The target is a bacterial type I restriction modification DNA specificity domain-containing protein.

Target sequence: MGYETYRIADLIDEIAMGPFGSNIKVSCFVDSGVPVLNGSNLEGFSLSEKTFRYVTREKADSLNKANAHRGDIVITHRGTLGQIVFIPQDSKYDRYVISQSQFRVRCNDKVLPEYLVYYFHTPIGQHKLLSNASQVGVPALARPSSTFQQIEVVLPELSIQKRVVEIISTIQKMIVNNQELNDNLAA

Starting binder, a 68-residue miniprotein: MDEELERLMERATERLAELREVLSGPSNSKEAKRRRREAYRKLVRFSKSKFRRLMQRVMGPPPDDDDD

This is the structural model for those sequences.
């Protein structure tokens, strides 16, 4: 199996931090529009379509780089560290405004974003993702954009990545599709 | 490596087909609902174990304890 080592900087086309809190105040929220992410949306491997708060399309446009789209990866840098998800191609919305505690990444064609997310959910991946975490005070990653880009990962060829993604994503879709109908934890 | 990975993926596909059949079946009786709940719990456990085994296989051998 062919393996190559990459620096994250060589696997991505875009990386952007979430907005400052002053740019997305409570007064900006509306009943419908562009959804705004929070930490509960980043549980698991893919974006969780839970209840959202919304901003207007105009407000989301003003926060340009903080908009994540289908195929993007969203990562927590403050709060519940270790969270990393991708936005699936069948996501409910075509874009989401990420929060100030998050940053987003768009992969180039050298890696599947789903595979990279799975990589970072392994113990080795988590260790690398959290290497610059604060040991004191509120959990946070120091210099999250630059530090993430310096991480080295070992990847198999794209054909293997595709096979892995097919299996894991199928399992995840089955879980999601059956959770509402068969939530036996509530029964 | 390719043969081992293929076996792992084939077994996973077969197990998923079995679970999908139960999960998409009827749920109009107490017994059917119980079987469905059990299949869902198995799916969740299978998801965790399969993710670990699959990623361990495709990421190559684990590093030696003294690599760090």
């Amino acid at each position: 199996m062919g393996y190559e080592t990459y620096r994250i900087a060589d696997l991505i086309d875009e990386i952007a931090m979430g907005p400052f809190g002053s740019n997305i105040k409570v007064s900006c929220f509306v009943d419908s529009g562009v959804p705004v992410l929070n930490g509960s949306n980043l549980e698991g491997f893919s974006l969780s379509e839970k209840t959202f708060r919304y901003v207007t399309r105009e407000k989301a446009d003003s926060l340009n780089k903080a908009n994540a789209h289908r195929g993007d990866i969203v990562i927590t840098h403050r709060g519940t560290l270790g969270q990393i998800v991708f936005i699936p191609q069948d996501s409910k919305y075509d874009r989401y405004v990420i929060s100030q505690s998050q940053f987003r990444v768009r992969c180039n064609d050298k890696v599947l974003p789903e595979y990279l997310v799975y990589y970072f959910h392994t113990p080795i991946g988590q260790h690398k993702l959290l290497s610059n975490a604060s040991q004191v005070g509120v959990p946070a990653l120091a210099r999250p954009s630059s530090t993430f880009q310096q991480i080295e990962v070992v990847l198999p060829e794209l054909s293997i990545q595709k096979r892995v993604v097919e299996i894991i994503s199928t399992i995840q879709k089955m879980i999601v599709n059956n959770q509402e109908l068969n939530d036996n934890l509530a029964a | 490596m390719d043969e081992e990975l293929e076996r792992l993926m084939e077994r996973a596909t077969e197990r998923l087909a079995e679970l999908r059949e139960v999960l998409s079946g009827p749920s109009n009786s107490k017994e059917a609902k119980r079987r469905r709940r059990e299949a869902y719990r198995k799916l969740v456990r299978f998801s965790k174990s399969k993710f670990r085994r699959l990623m361990q296989r495709v990421m190559g051998p684990p590093p030696d304890d003294d690599d760090d």

Every structure and outcome here reflects a computer model's view of the interface, not a laboratory measurement.

## Candidate 1

Binder mutations L5->K and F51->Q come together. L5, in helix 1, grazes target M1 and I160, while F51, in helix 2, nestles among target F45, Y118, H121, T122 and I168. Against the target, the pair makes for a much worse predicted binder, and the starting sequence remains the working design.

The model finds no reliable placement for this candidate. Putting a polar amide into a largely aromatic pocket is the likelier cause, though the lysine may contribute.

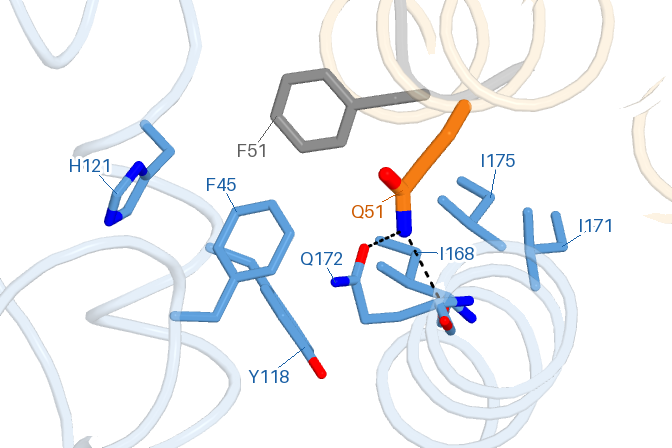
Binder F51->Q near target F45, Y118, H121 and I168, with the old side chain gray, the new one orange and target residues blue. The close-ups each come from a single predicted structure, whose polar contacts are dashed; the text follows the consensus of the predictions, so the two can differ.

## Candidate 2

L19->Y and R20->A alter neighbors in binder helix 1. L19 brushes target M174, and R20 rests against it. With both introduced, predicted affinity falls sharply, so neither is kept.

The binding mode becomes uncertain. Tyrosine adds bulk and a hydroxyl while alanine removes a long side chain, but the contacts do not reveal which matters.

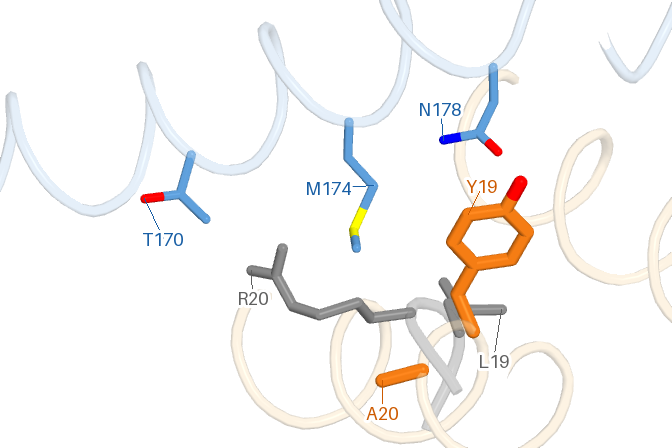
Binder L19->Y and R20->A with target T170, M174 and N178.

## Candidate 3

M1->S changes the binder's first residue, which has no stable target contact, and L23->K replaces a helix 1 leucine lying against target N178. Put simply, the binder is predicted to stick far less tightly, and both mutations are dropped.

No dependable complex emerges. Position 23 is the stronger suspect, since a charged side chain may be costly to shield from water there.

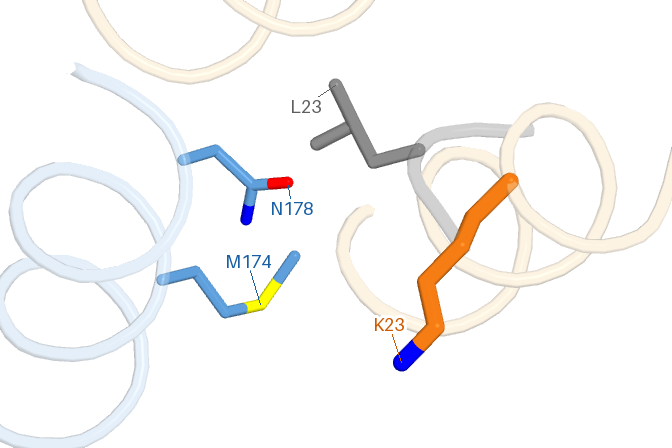
Binder L23->K, laid onto the earlier design's pose, beside target M174 and N178.

## Candidate 4

Y40->L and R57->K both fall in binder helix 2. Y40 lies across target I175, N178 and Q179, and R57 skims target M1 and Y3. Per the model, binding moves steeply downward, and the working design stands.

The model cannot settle on a pose. Lysine preserves the charge at 57, so the loss of the broad ring at 40 seems the more probable cause.

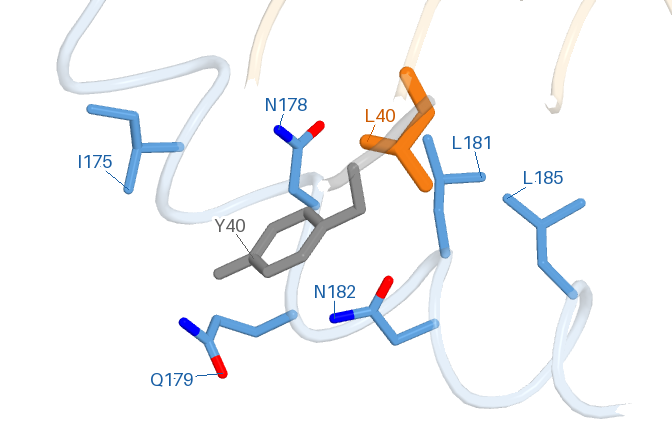
Binder Y40->L with target I175, N178, Q179, L181, N182 and L185.

## Candidate 5

The binder receives L16->M, R41->L and F51->W. L16, in helix 1, meets target I171 and M174; R41, in helix 2, has no lasting partner; F51 occupies the pocket around target Y118. The combination is strongly unfavorable for predicted binding and is set aside.

Its placement is unreliable. Tryptophan may be too large for the pocket, although the other two mutations cannot be cleared.

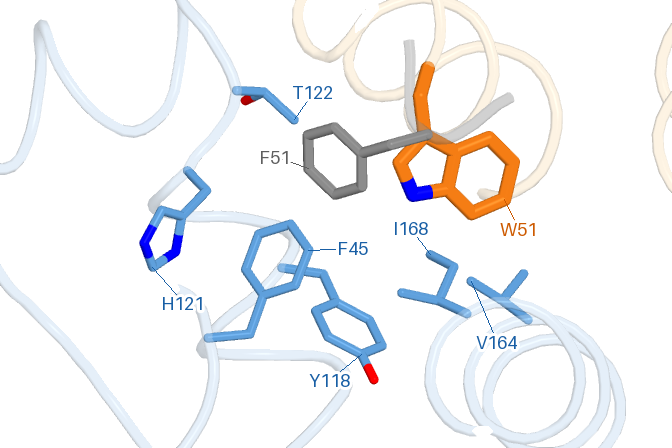
Binder F51->W, laid onto the earlier design's pose, among target F45, Y118, H121, T122, V164 and I168.

## Candidate 6

T13->E and L19->F change binder helix 1, and K50->T changes helix 2. T13 makes no consistent contact, L19 grazes target M174, and K50 leans on target I171. The three make for a better predicted binder, which becomes the working design.

E13 brushes target I167, F19 still only grazes M174, and T50 keeps the I171 contact. Binder L23 now reaches target M174 too. A compact, uncharged threonine may suit the hydrophobic I171 better than lysine does, but the credit belongs to the set.

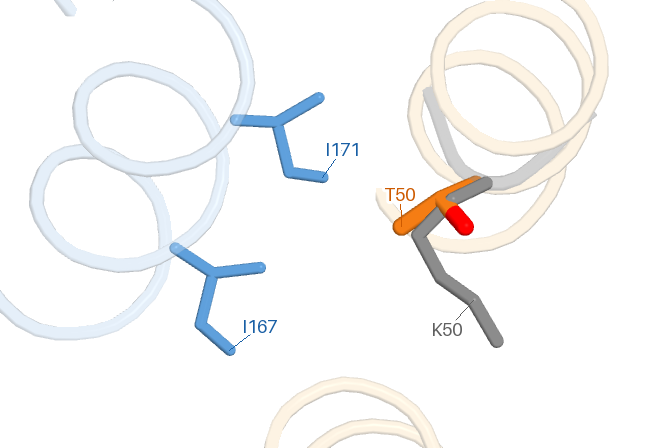
Binder K50->T beside target I167 and I171.

## Candidate 7

L23->A, F51->A and M55->A shorten three binder side chains. L23 touches target M174 and N178, F51 fills its pocket, and M55, in helix 2, meets target Y115, Y118 and T122. With these introduced, computed affinity drops steeply, and none is retained.

The model offers no trustworthy arrangement. Stripping hydrophobic surface from both ends of the interface probably leaves too little to hold the binder in place.

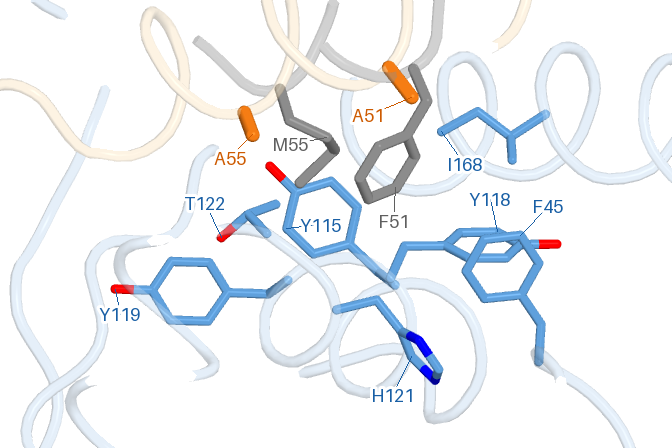
Binder M55->A and F51->A with target F45, Y115, Y118, Y119, H121, T122 and I168.

## Candidate 8

The binder mutations are Y40->I and M55->K. In the working design, Y40 spans target I175, N178, Q179, L181 and N182, while M55 sits against target Y115, Y118 and T122. The model expects this binder to stick much less tightly, so the working design is unchanged.

I40 retains only N182, and K55 only T122. Binder V58 also loses target Y115 and I160, though binder M59 picks up Y115 and Y118. Isoleucine apparently cannot match the ring's coverage, and lysine probably suits the tyrosine patch poorly.

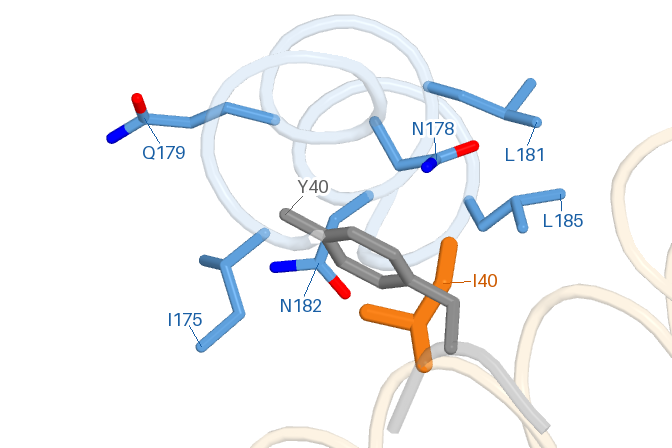
Binder Y40->I with target I175, N178, Q179, L181, N182 and L185.

## Candidate 9

M9->L alters a binder helix 1 residue touching target R163 and I167. V58->H alters a helix 2 residue touching target Y115, I160 and V164. Per the model, binding moves neither up nor down appreciably, and the mutations are not adopted.

L9 keeps only R163, and H58 rests on target Y3 instead. Meanwhile, binder A12 reaches target I167, binder V44 reaches target I175, and binder E13 forms a salt bridge with target R163. These gains may offset the losses.

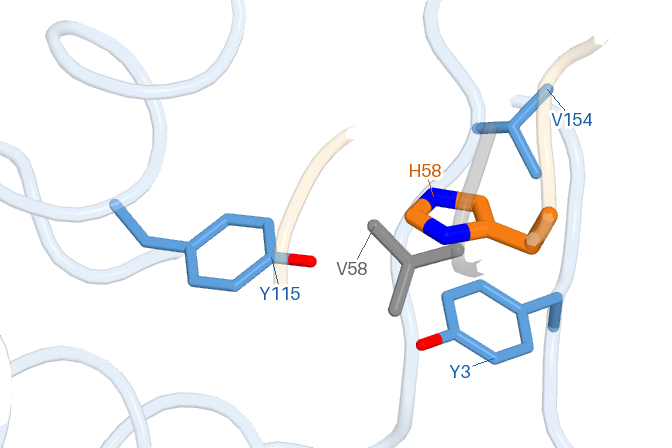
Binder V58->H, with the old binder laid onto the new pose, near target Y3, Y115 and V154.

## Candidate 10

P26->K changes a binder loop residue with no regular target contact. V58->T changes the valine against target Y115, I160 and V164. The pair is favorable for predicted binding and is carried forward as the working design.

K26 has no steady partner either. T58 hydrogen-bonds to target Y115, including through a backbone bond, and lies against Y115 and P156. Binder E13 pairs with target R163, and binder M55 adds target Y119. Threonine keeps valine's branched shape while adding a hydroxyl, which plausibly explains the gain, though an effect on the loop cannot be excluded.

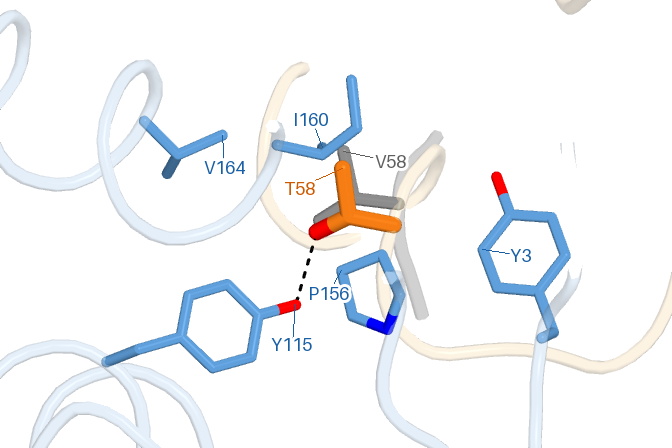
Binder V58->T with target Y3, Y115, P156, I160 and V164.

## Candidate 11

The binder takes L16->V, Y40->F and R41->Y. L16 contacts target T170, I171 and M174, Y40 covers its stretch from target I175 to N182, and R41 now has a salt bridge with target D183. The result is an essentially unchanged predicted binder, and the working design stays.

V16 keeps only I171, and Y41 loses the salt bridge. F40 preserves all of tyrosine's contacts except L181. Beside the leucine and isoleucine results, this suggests that the ring at 40 matters more than its hydroxyl.

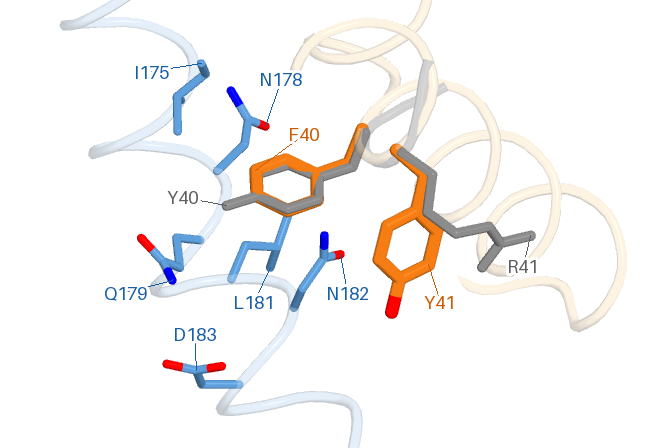
Binder Y40->F and R41->Y with target I175, N178, Q179, L181, N182 and D183.

## Candidate 12

R41->Y, F51->L and T58->S all sit in binder helix 2. R41 pairs with target D183, F51 fills the pocket around target Y118, and T58 engages target Y115 and P156. With these introduced, modelled affinity falls a long way, and all are discarded.

Y41 has no stable contact, and L51 loses target H121 and T122. S58 keeps a hydrogen bond to Y115 but loses the backbone bond and P156. Since R41->Y is tolerated in candidate 11, the smaller side chains at 51 and 58 are the likelier causes.

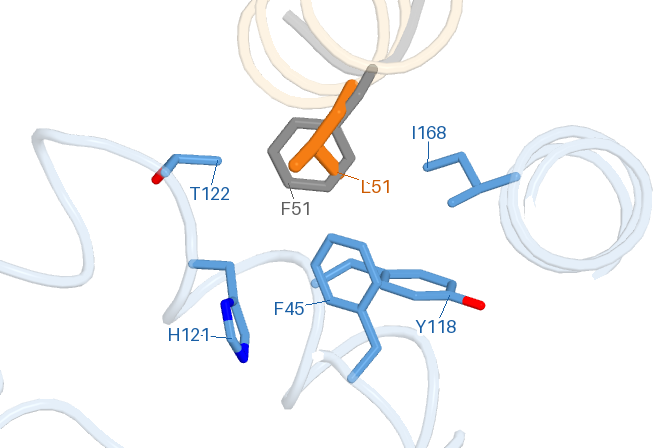
Binder F51->L among target F45, Y118, H121, T122 and I168.

## Candidate 13

This binder carries L23->A, R37->Y and L54->F. L23 meets target M174 and N178, while in helix 2, R37 touches target L181 and L54 touches target I167. Put simply, it is predicted to stick far less tightly, and it goes no further.

A23 loses its contacts, and Y37 only skims target N182. F54 reaches target V164, I167 and I168, but binder T50 loses target I171, and binder R36 and Y40 lose L181. The larger ring may shift the helix, or the missing leucine at 23 may dominate.

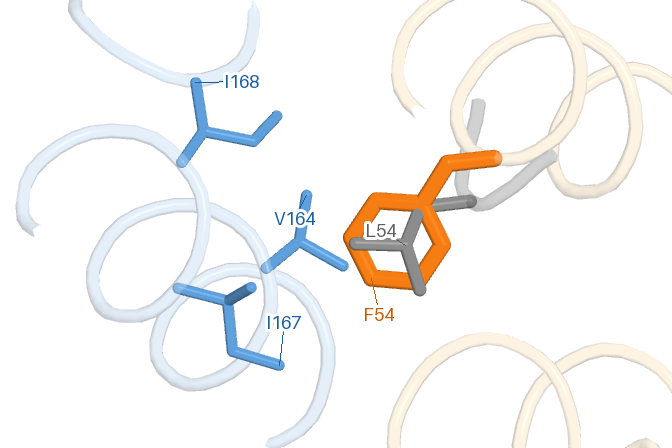
Binder L54->F against target V164, I167 and I168.

## Candidate 14

E13->V and L54->D replace two binder residues touching target I167, with E13 also paired to target R163. Per the model, binding moves sharply downward, so the working design holds.

The binder adopts a different pose. V13 touches I167 without the salt bridge, and D54 has no lasting contact. Burying a carboxylate against hydrophobic I167 would be costly, which may drive the rearrangement.

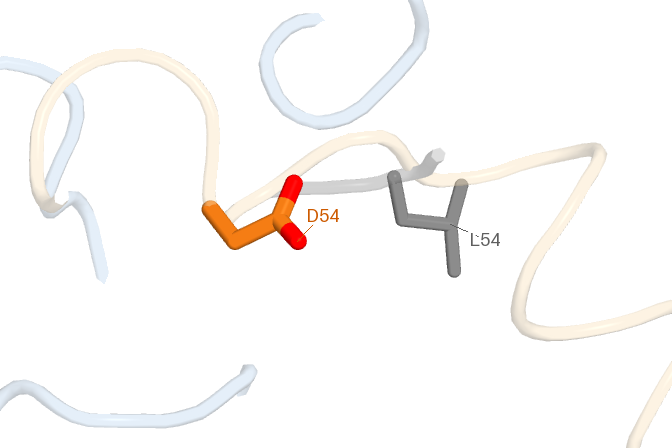
Binder L54->D, with the old binder laid onto the new pose and no target residue close enough to draw.

## Candidate 15

R20->S shortens the binder side chain resting on target M174, and Q56->D changes a helix 2 residue without a steady target partner. The pair is roughly neutral for predicted binding and is not kept.

S20 just grazes M174, D56 remains unengaged, and binder L54 gains target I168. Arginine at 20 therefore looks dispensable, hinting that L19->Y contributes to the loss in candidate 2.

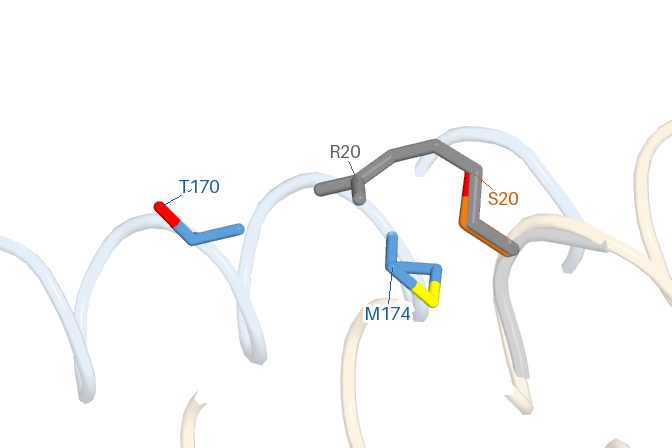
Binder R20->S beside target T170 and M174.

## The resulting design

The best design overall is candidate 10, carrying T13->E, L19->F, P26->K, K50->T and V58->T. Its interface is modelled with confidence, and it is predicted to bind far better than the starting binder.

Final sequence: MDEELERLMERAEERLAEFREVLSGKSNSKEAKRRRREAYRKLVRFSKSTFRRLMQRTMGPPPDDDDD

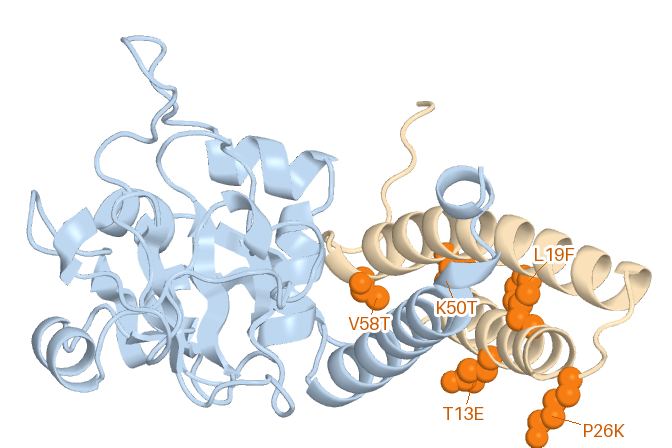
The whole final complex, with the target pale blue, the binder pale orange and the side chains that differ from the start as orange spheres.

## What the target wants

The predictions favor two binder helices laid along the target helix running from I160 to D183, with helix 2 also covering the patch around target Y115 and Y118. Because mutations always come in groups, each preference is an inference.

On the binder, they favor phenylalanine at 51 for the pocket of target F45, Y118, H121, T122 and I168, and an aromatic ring at 40, either tyrosine or phenylalanine. Leucine suits 23, beside target M174 and N178, and 54, against target I167. Methionine suits 55, on the target's tyrosines. The improved designs bring threonine at 58 to hydrogen-bond with target Y115, threonine at 50 against target I171, and glutamate at 13 to pair with target R163. Binder positions 9, 16, 20, 41 and 56 each tolerate at least one substitution.

The predictions argue against charges at binder 23, 54 and 55, alanine at 23 or 55, aliphatic side chains at 40, extra bulk at 54, and either shrinking or enlarging F51.